The target is L antigen family member 3.

Target sequence: MEVQRALEFTLSVPFPSPLNARIAHGALSPDPEPRKAEVSKELTVVENLLHVRWRAAEARLLRVSINSFLDHLGLVVETMEQFGPPVPR

Starting nanobody, numbered sequentially along the chain: EVQLVESGGGLVQPGGSLRLSCAASDYTLSTFNTGWYRQAPGKGREFVAAITTLGYLLYADSVKGRFTISRDNSKNTVYLQMNSLRAEDTAVYYCAAGNVGSRSPDYWGQGTQVTVSS

In silico complex, binder last:
């Protein structure tokens, strides 16, 4: 019997430019999923959007992974503002 | 206050490699977001790469796949490994460090010259 992922959550994060989205994708894609046997997280970029798709068997695992991602996203965004390319107005 | 010292610049042929180092003497670089900028003659400063306090790596499109930023905490040093160098990579490379929460780098080095020429 194969365990299937029953829960799915998606998030689309807009950036000021496609360049910013690609930088965020590159920074966050290697981020290991601590419980990857129980939770999957997939990141893709389309234009200025970073799309994230989670799948997990339990809502608690999904919530932990999402909260962790949002914390890490915040640090990456902060760093892009400190060092990264100019943000279009 | 914090002094950042870059090293490793020089003259190199196209396709060559250099490793730049950024060392701090007064306190731990890993508690800062650290990055590299470059400035070619007559141009504005251009972001190259950064490493966050948690080790996330950010790269400009023009260097992604060719340059690697890293940090060695035991040596309190951030590195920029530059491979497949091109003439357009010629610039003064600056190390910069920013406190978490700052909107721009708080500390800058003096810069190290990288020249890519035949």
């Amino acid at each position: 019997m194969e365990v299937q992922r029953a829960l799915e959550f998606t998030l689309s994060v807009p950036f000021p430019s496609p360049l910013n989205a690609r930088i965020a994708h590159g920074a966050l894609s290697p981020d290991p999923e601590p419980r990857k046997a129980e939770v999957s997280k997939e990141l893709t970029v389309v234009e200025n959007l970073l799309h994230v798709r989670w799948r997990a068997a339990e809502a608690r695992l999904l919530r932990v992974s999402i909260n962790s991602f949002l914390d890490h996203l915040g640090l990456v965004v902060e760093t892009m503002e400190q060092f990264g390319p100019p943000v279009p107005r | 206050e914090v002094q950042l010292v870059e090293s490793g610049g020089g003259l190199v042929q196209p396709g060559g490699s250099l490793r730049l180092s950024c060392a701090a003497s007064d306190y731990t670089l890993s508690t800062f977001n650290t990055g590299w900028y470059r400035q070619a003659p007559g141009k504005g400063r251009e972001f190259v790469a950064a490493i966050t306090t948690l080790g996330y790596l950010l790269y400009a499109d023009s260097v992604k796949g060719r340059f690697t930023i890293s940090r060695d905490n035991s040596k309190n040093t951030v590195y920029l490994q530059m491979n497949s160098l091109r003439a357009e990579d010629t610039a003064v490379y600056y190390c910069a460090a920013g406190n978490v929460g700052s909107r721009s780098p708080d500390y800058w080095g003096q810069g190290t010259q990288v020249t890519v020429s035949s």

All structures and outcomes here are computed, and none has been measured in an experiment.

What do G98A+V100L do in the nanobody's CDR3?

Result: Predicted affinity increases, and this design becomes the current lead. G98 only grazes target Q82 and F83, whereas alanine's methyl group packs against both. L100 reaches target L75 and Q82 as well as E78, but only lightly. The snugger fit at 98 may explain the gain, though the edits are not tested separately.

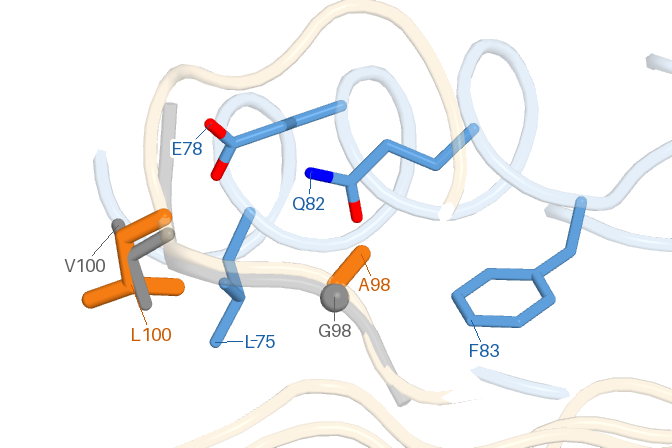
G98A+V100L near target L75, E78, Q82 and F83, with old side chains gray, new ones orange and target residues blue. Dashes in these pictures mark polar contacts in a single prediction; a bond that most other predictions lack is treated as absent in the text.

How does S104G, further along CDR3, fare?

Result: Predicted affinity decreases, so serine stays. Either residue just brushes target Q82, and binder S102 even gains a hydrogen bond to it. The contacts do not explain the loss; glycine may make the loop too flexible.

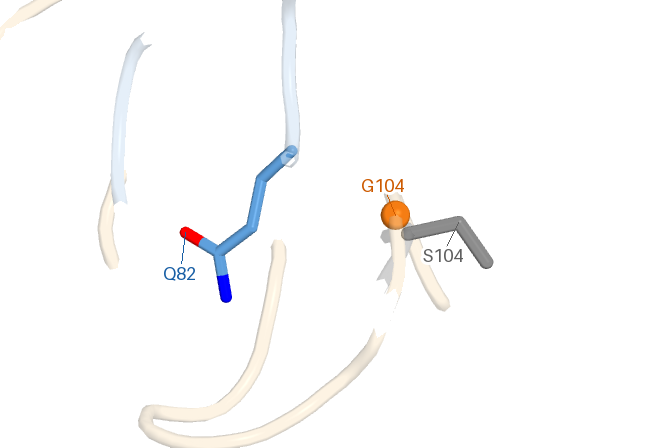
S104G beside target Q82.

What follows from placing isoleucine in CDR3 with S102I?

Result: Predicted affinity decreases sharply, and the edit is dropped. The backbone of S102 hydrogen-bonds to target Q82, but the variant cannot be placed reliably on the target. A greasy side chain that branches next to the backbone may suit this loop poorly.

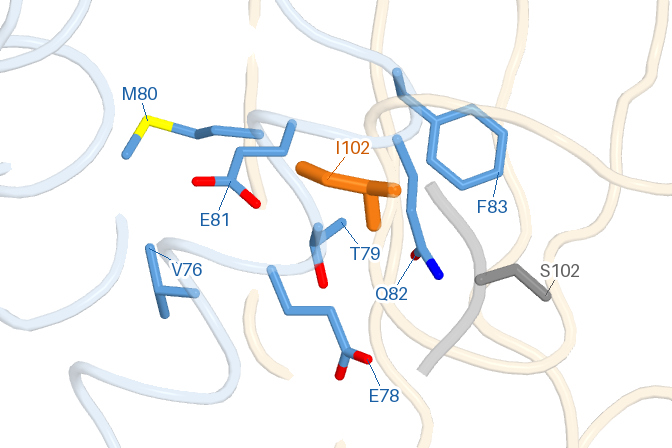
S102I laid onto the earlier pose, near target E78, E81, Q82 and F83.

What about G35L+P105S, in CDR1 and CDR3?

Result: There is a large decrease in predicted affinity, and neither edit is kept. In the current lead, G35 lies at the edge of target F83, while P105 packs against Q82 and F83. The variant has no dependable binding arrangement. Leucine could crowd F83, or serine could remove proline's packing and rigidity.

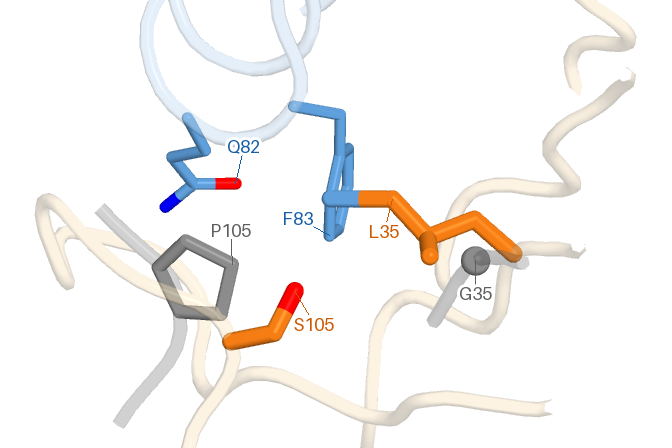
G35L+P105S with target Q82 and F83.

What happens when Y56N swaps a CDR2 ring for a small amide?

Result: Predicted affinity increases greatly, making G98A+V100L+Y56N the current lead. Like tyrosine, asparagine lies against target A27, H72 and V76 and hydrogen-bonds to H72, but it also bonds to the backbone of A27. New packing appears elsewhere: binder F47 on target P85, binder T52 on target V76, and binder L54 on target D71. The shorter side chain probably lets the nanobody settle closer.

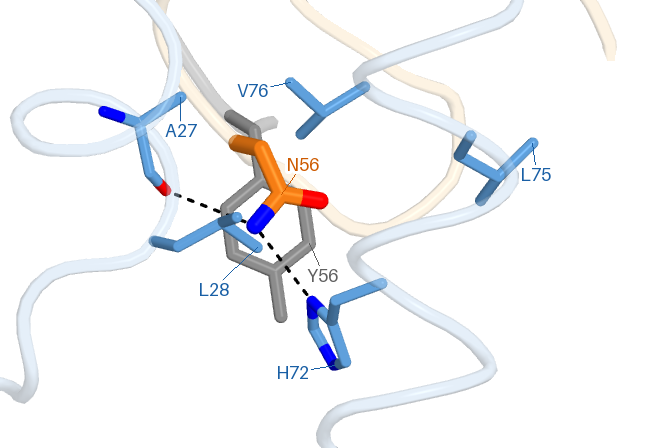
Y56N among target A27, L28, H72, L75 and V76.

How does the interface respond to A50L in CDR2?

Result: Predicted affinity decreases, and alanine is retained. A50 rests on target F83, and leucine reaches T79 too. However, binder F47 loses its packing on F83, binder L58 loses T79, and binder Y37 loses its hydrogen bond to the target's Q82 backbone. The extra bulk seems to displace its neighbours.

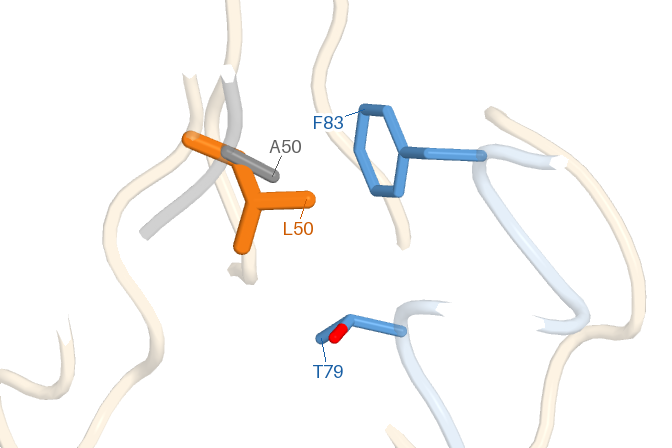
A50L against target T79 and F83.

What does trimming another CDR2 side chain with L57A do?

Result: Predicted affinity is essentially unchanged, so the current lead stands. Both residues merely skim target G26 and A27, suggesting that this side chain contributes little. Binder Y37's bond to the target's Q82 backbone and binder L54's packing on target D71 disappear without evident cost.

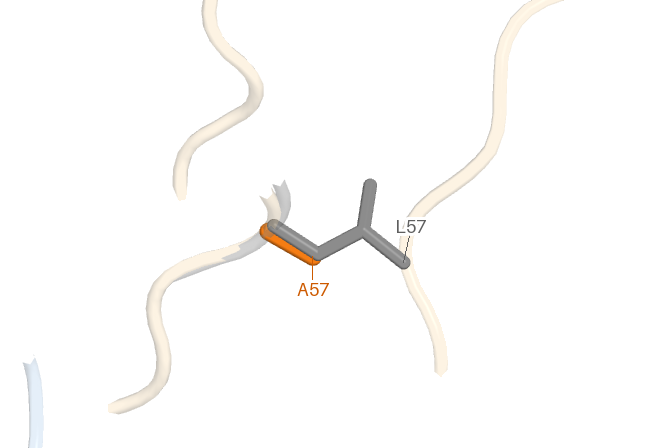
L57A, with no target residue close enough to be drawn.

What is the effect of T34V in CDR1?

Result: Predicted affinity holds about level, and the edit is not adopted. Valine resembles threonine in shape, and each makes only glancing contact with target F83. The hydroxyl appears dispensable.

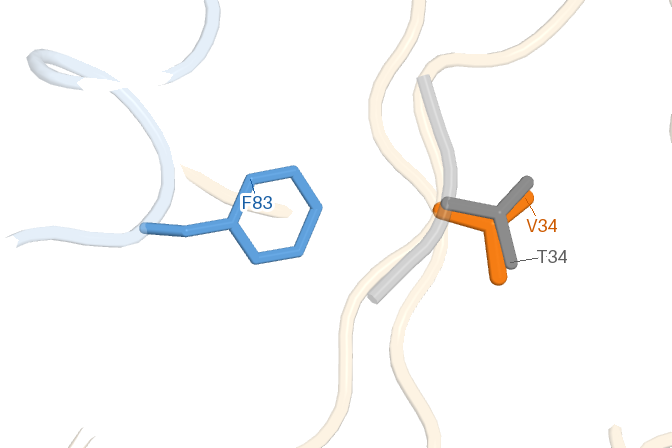
T34V near target F83.

How do N33E+A98T, in CDR1 and CDR3, work out?

Result: A steep decrease in predicted affinity rules out the pair. N33 hydrogen-bonds to target T79 and Q82, and A98 fits against Q82 and F83, but no reliable complex emerges for the variant. Glutamate may be repelled by target E78, or threonine may be too bulky; this trial cannot separate the two.

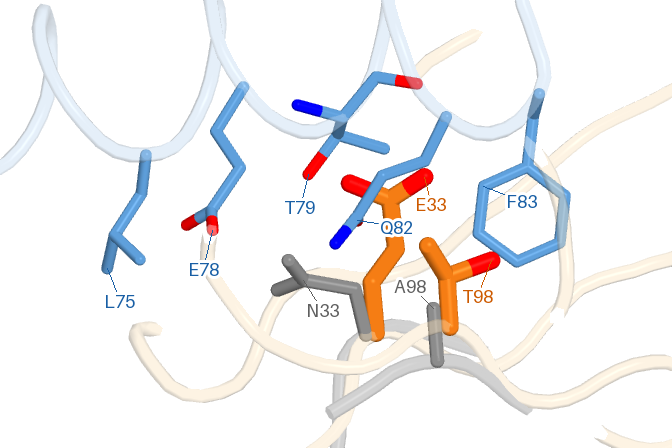
N33E+A98T laid onto the earlier pose, near target E78, T79, Q82 and F83.

What about a positive charge and a proline, N33R+L100P?

Result: Predicted affinity decreases, and both edits are discarded. Arginine forms a salt bridge with target E78, packs on E78 and F83, and still bonds to Q82, but gives up asparagine's hold on T79. Proline loses leucine's light touch on target L75 and E78. Binder L54 and A98 also stop packing on target D71 and Q82, respectively. The salt bridge apparently cannot make up for the combined disturbance.

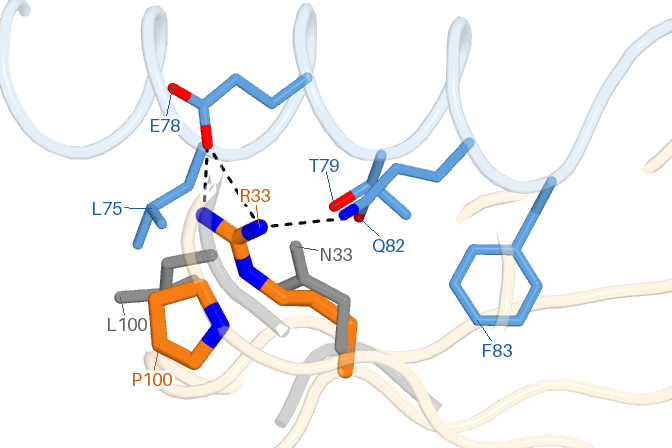
N33R+L100P with target L75, E78, T79, Q82 and F83.

Where do T34A+A98Q take the design?

Result: Predicted affinity decreases substantially, leaving the current lead in place. Position 34 remains marginal to target F83. Glutamine keeps the packing on target Q82 and F83 and adds a hydrogen bond to Q82, while binder A96 now meets F83. Yet binder N99 loses its backbone bond to Q82, and binder N56 no longer packs on target A27. The long glutamine may shift the fit, although T34A could contribute.

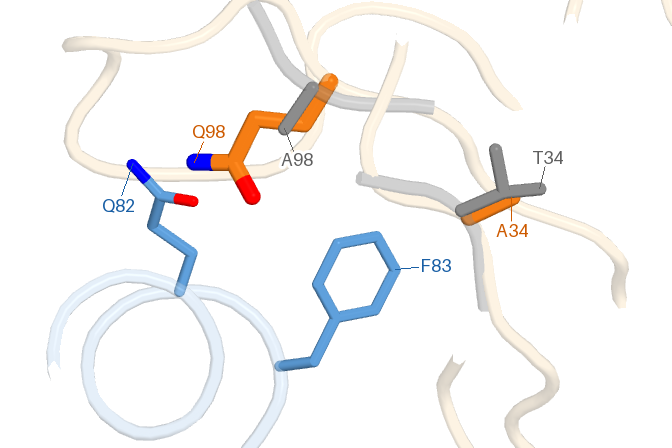
T34A+A98Q beside target Q82 and F83.

What do the CDR3 edits L100H+R103T change?

Result: Predicted affinity hardly moves, and neither is carried forward. Histidine hydrogen-bonds to target E78, which leucine only brushed, and position 103 stays on the fringe of target E81 and Q82. Binder F47 loses its packing on target P85. These changes may be minor, or may cancel out.

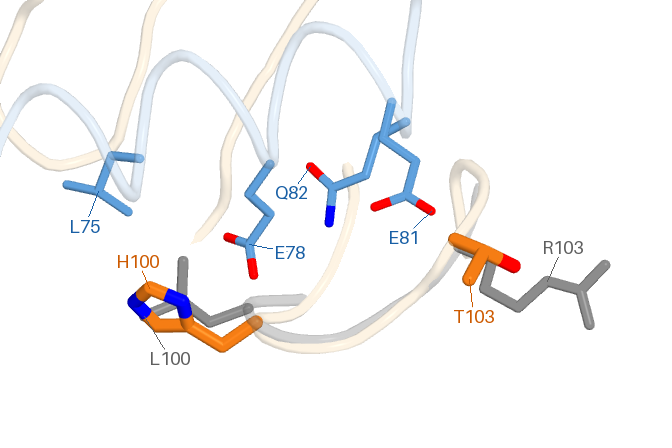
L100H+R103T near target L75, E78, E81 and Q82.

What happens with basic side chains in CDR2 and CDR3, L58R+N99K?

Result: The pair brings a large decrease in predicted affinity and is set aside. L58 sits in a mostly nonpolar patch formed by target I23, A27, T79 and M80. The variant binds in a different pose, with arginine bonding to the backbone of target G84 and P85. Lysine makes no lasting contact, so position 99's backbone bond to target Q82 is gone. A charge probably suits that patch badly, but neither edit is isolated.

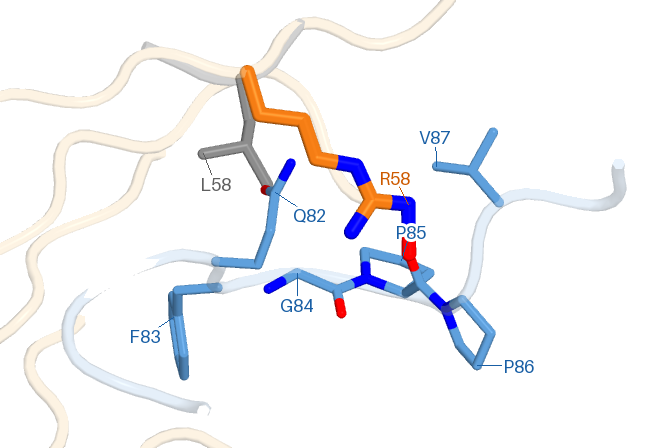
L58R, with the old binder laid onto the new pose, near target F83, G84 and P85.

How does A98V fare on its own in CDR3?

Result: Predicted affinity decreases, so alanine remains. Valine still packs against target Q82 and F83, but binder P105 loses its contact with F83. Together with the threonine and glutamine variants, this suggests room for little more than a methyl group.

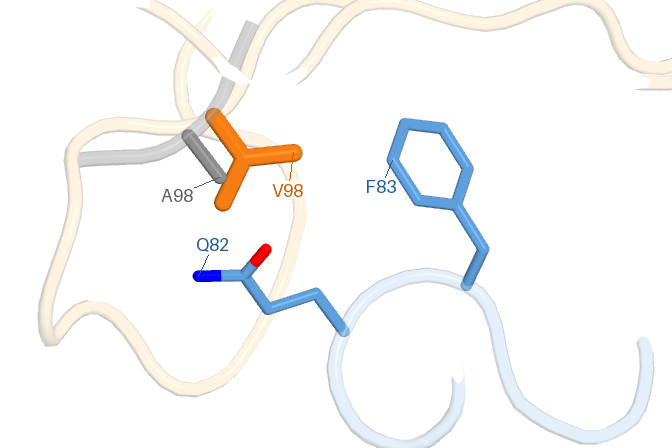
A98V against target Q82 and F83.

What does lysine do in CDR3 with S102K?

Result: No real change appears in predicted affinity, and the current lead is kept. The backbone bond to target Q82 survives, and binder R103 gains a salt bridge with target E81, to no clear benefit. Since lysine is tolerated, isoleucine's trouble here more likely reflects branching or hydrophobicity than size.

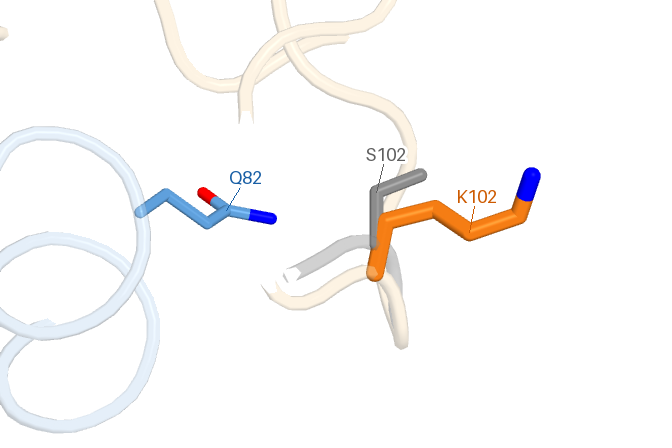
S102K beside target Q82.

What comes of lengthening a CDR3 amide with N99Q?

Result: Predicted affinity stays about the same, and asparagine is left in place. Both residues bond to target Q82 through the backbone, which probably makes this modest side-chain change unimportant.

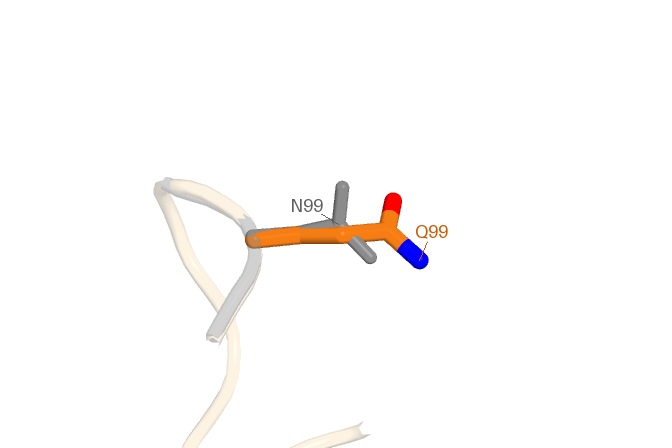
N99Q, with no target residue close enough to be drawn.

The best design overall is G98A+V100L+Y56N. Its predicted affinity is far higher than that of the starting nanobody, with moderate confidence in the modelled interface.

Final sequence: EVQLVESGGGLVQPGGSLRLSCAASDYTLSTFNTGWYRQAPGKGREFVAAITTLGNLLYADSVKGRFTISRDNSKNTVYLQMNSLRAEDTAVYYCAAANLGSRSPDYWGQGTQVTVSS

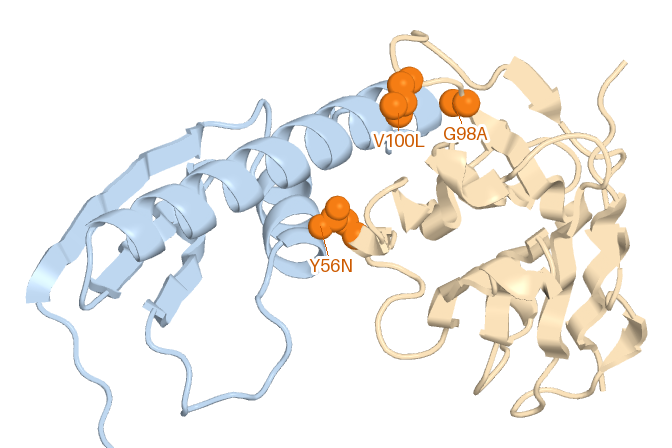
The whole final complex, with the target pale blue, the binder pale orange and the side chains that differ from the start as orange spheres.

For this target, the predictions favor a close fit around its F83, with aromatic binder residues Y37 and F47, small A50 and A98, and P105. The clearest single gain comes from a short amide at binder position 56, bonding to target H72 and the A27 backbone. Binder T52, L54 and L58 supply mostly nonpolar packing along the target's helices, while binder D61 pairs with target R22. Binder N33 offers a neutral amide to target T79 and Q82, and the CDR3 backbone at 99, 101 and 102 bonds to target Q82 and E78.

Binder positions 34, 57, 100 and 103 tolerate some substitutions. The predictions argue against extra bulk at 50 or 98, isoleucine at 102 and glycine at 104. Charges at 33 or 58, and the G35L+P105S pair, also look unfavorable, though that evidence comes only from combined edits. An added hydrogen bond or salt bridge is not enough by itself: the favored designs preserve the surrounding fit.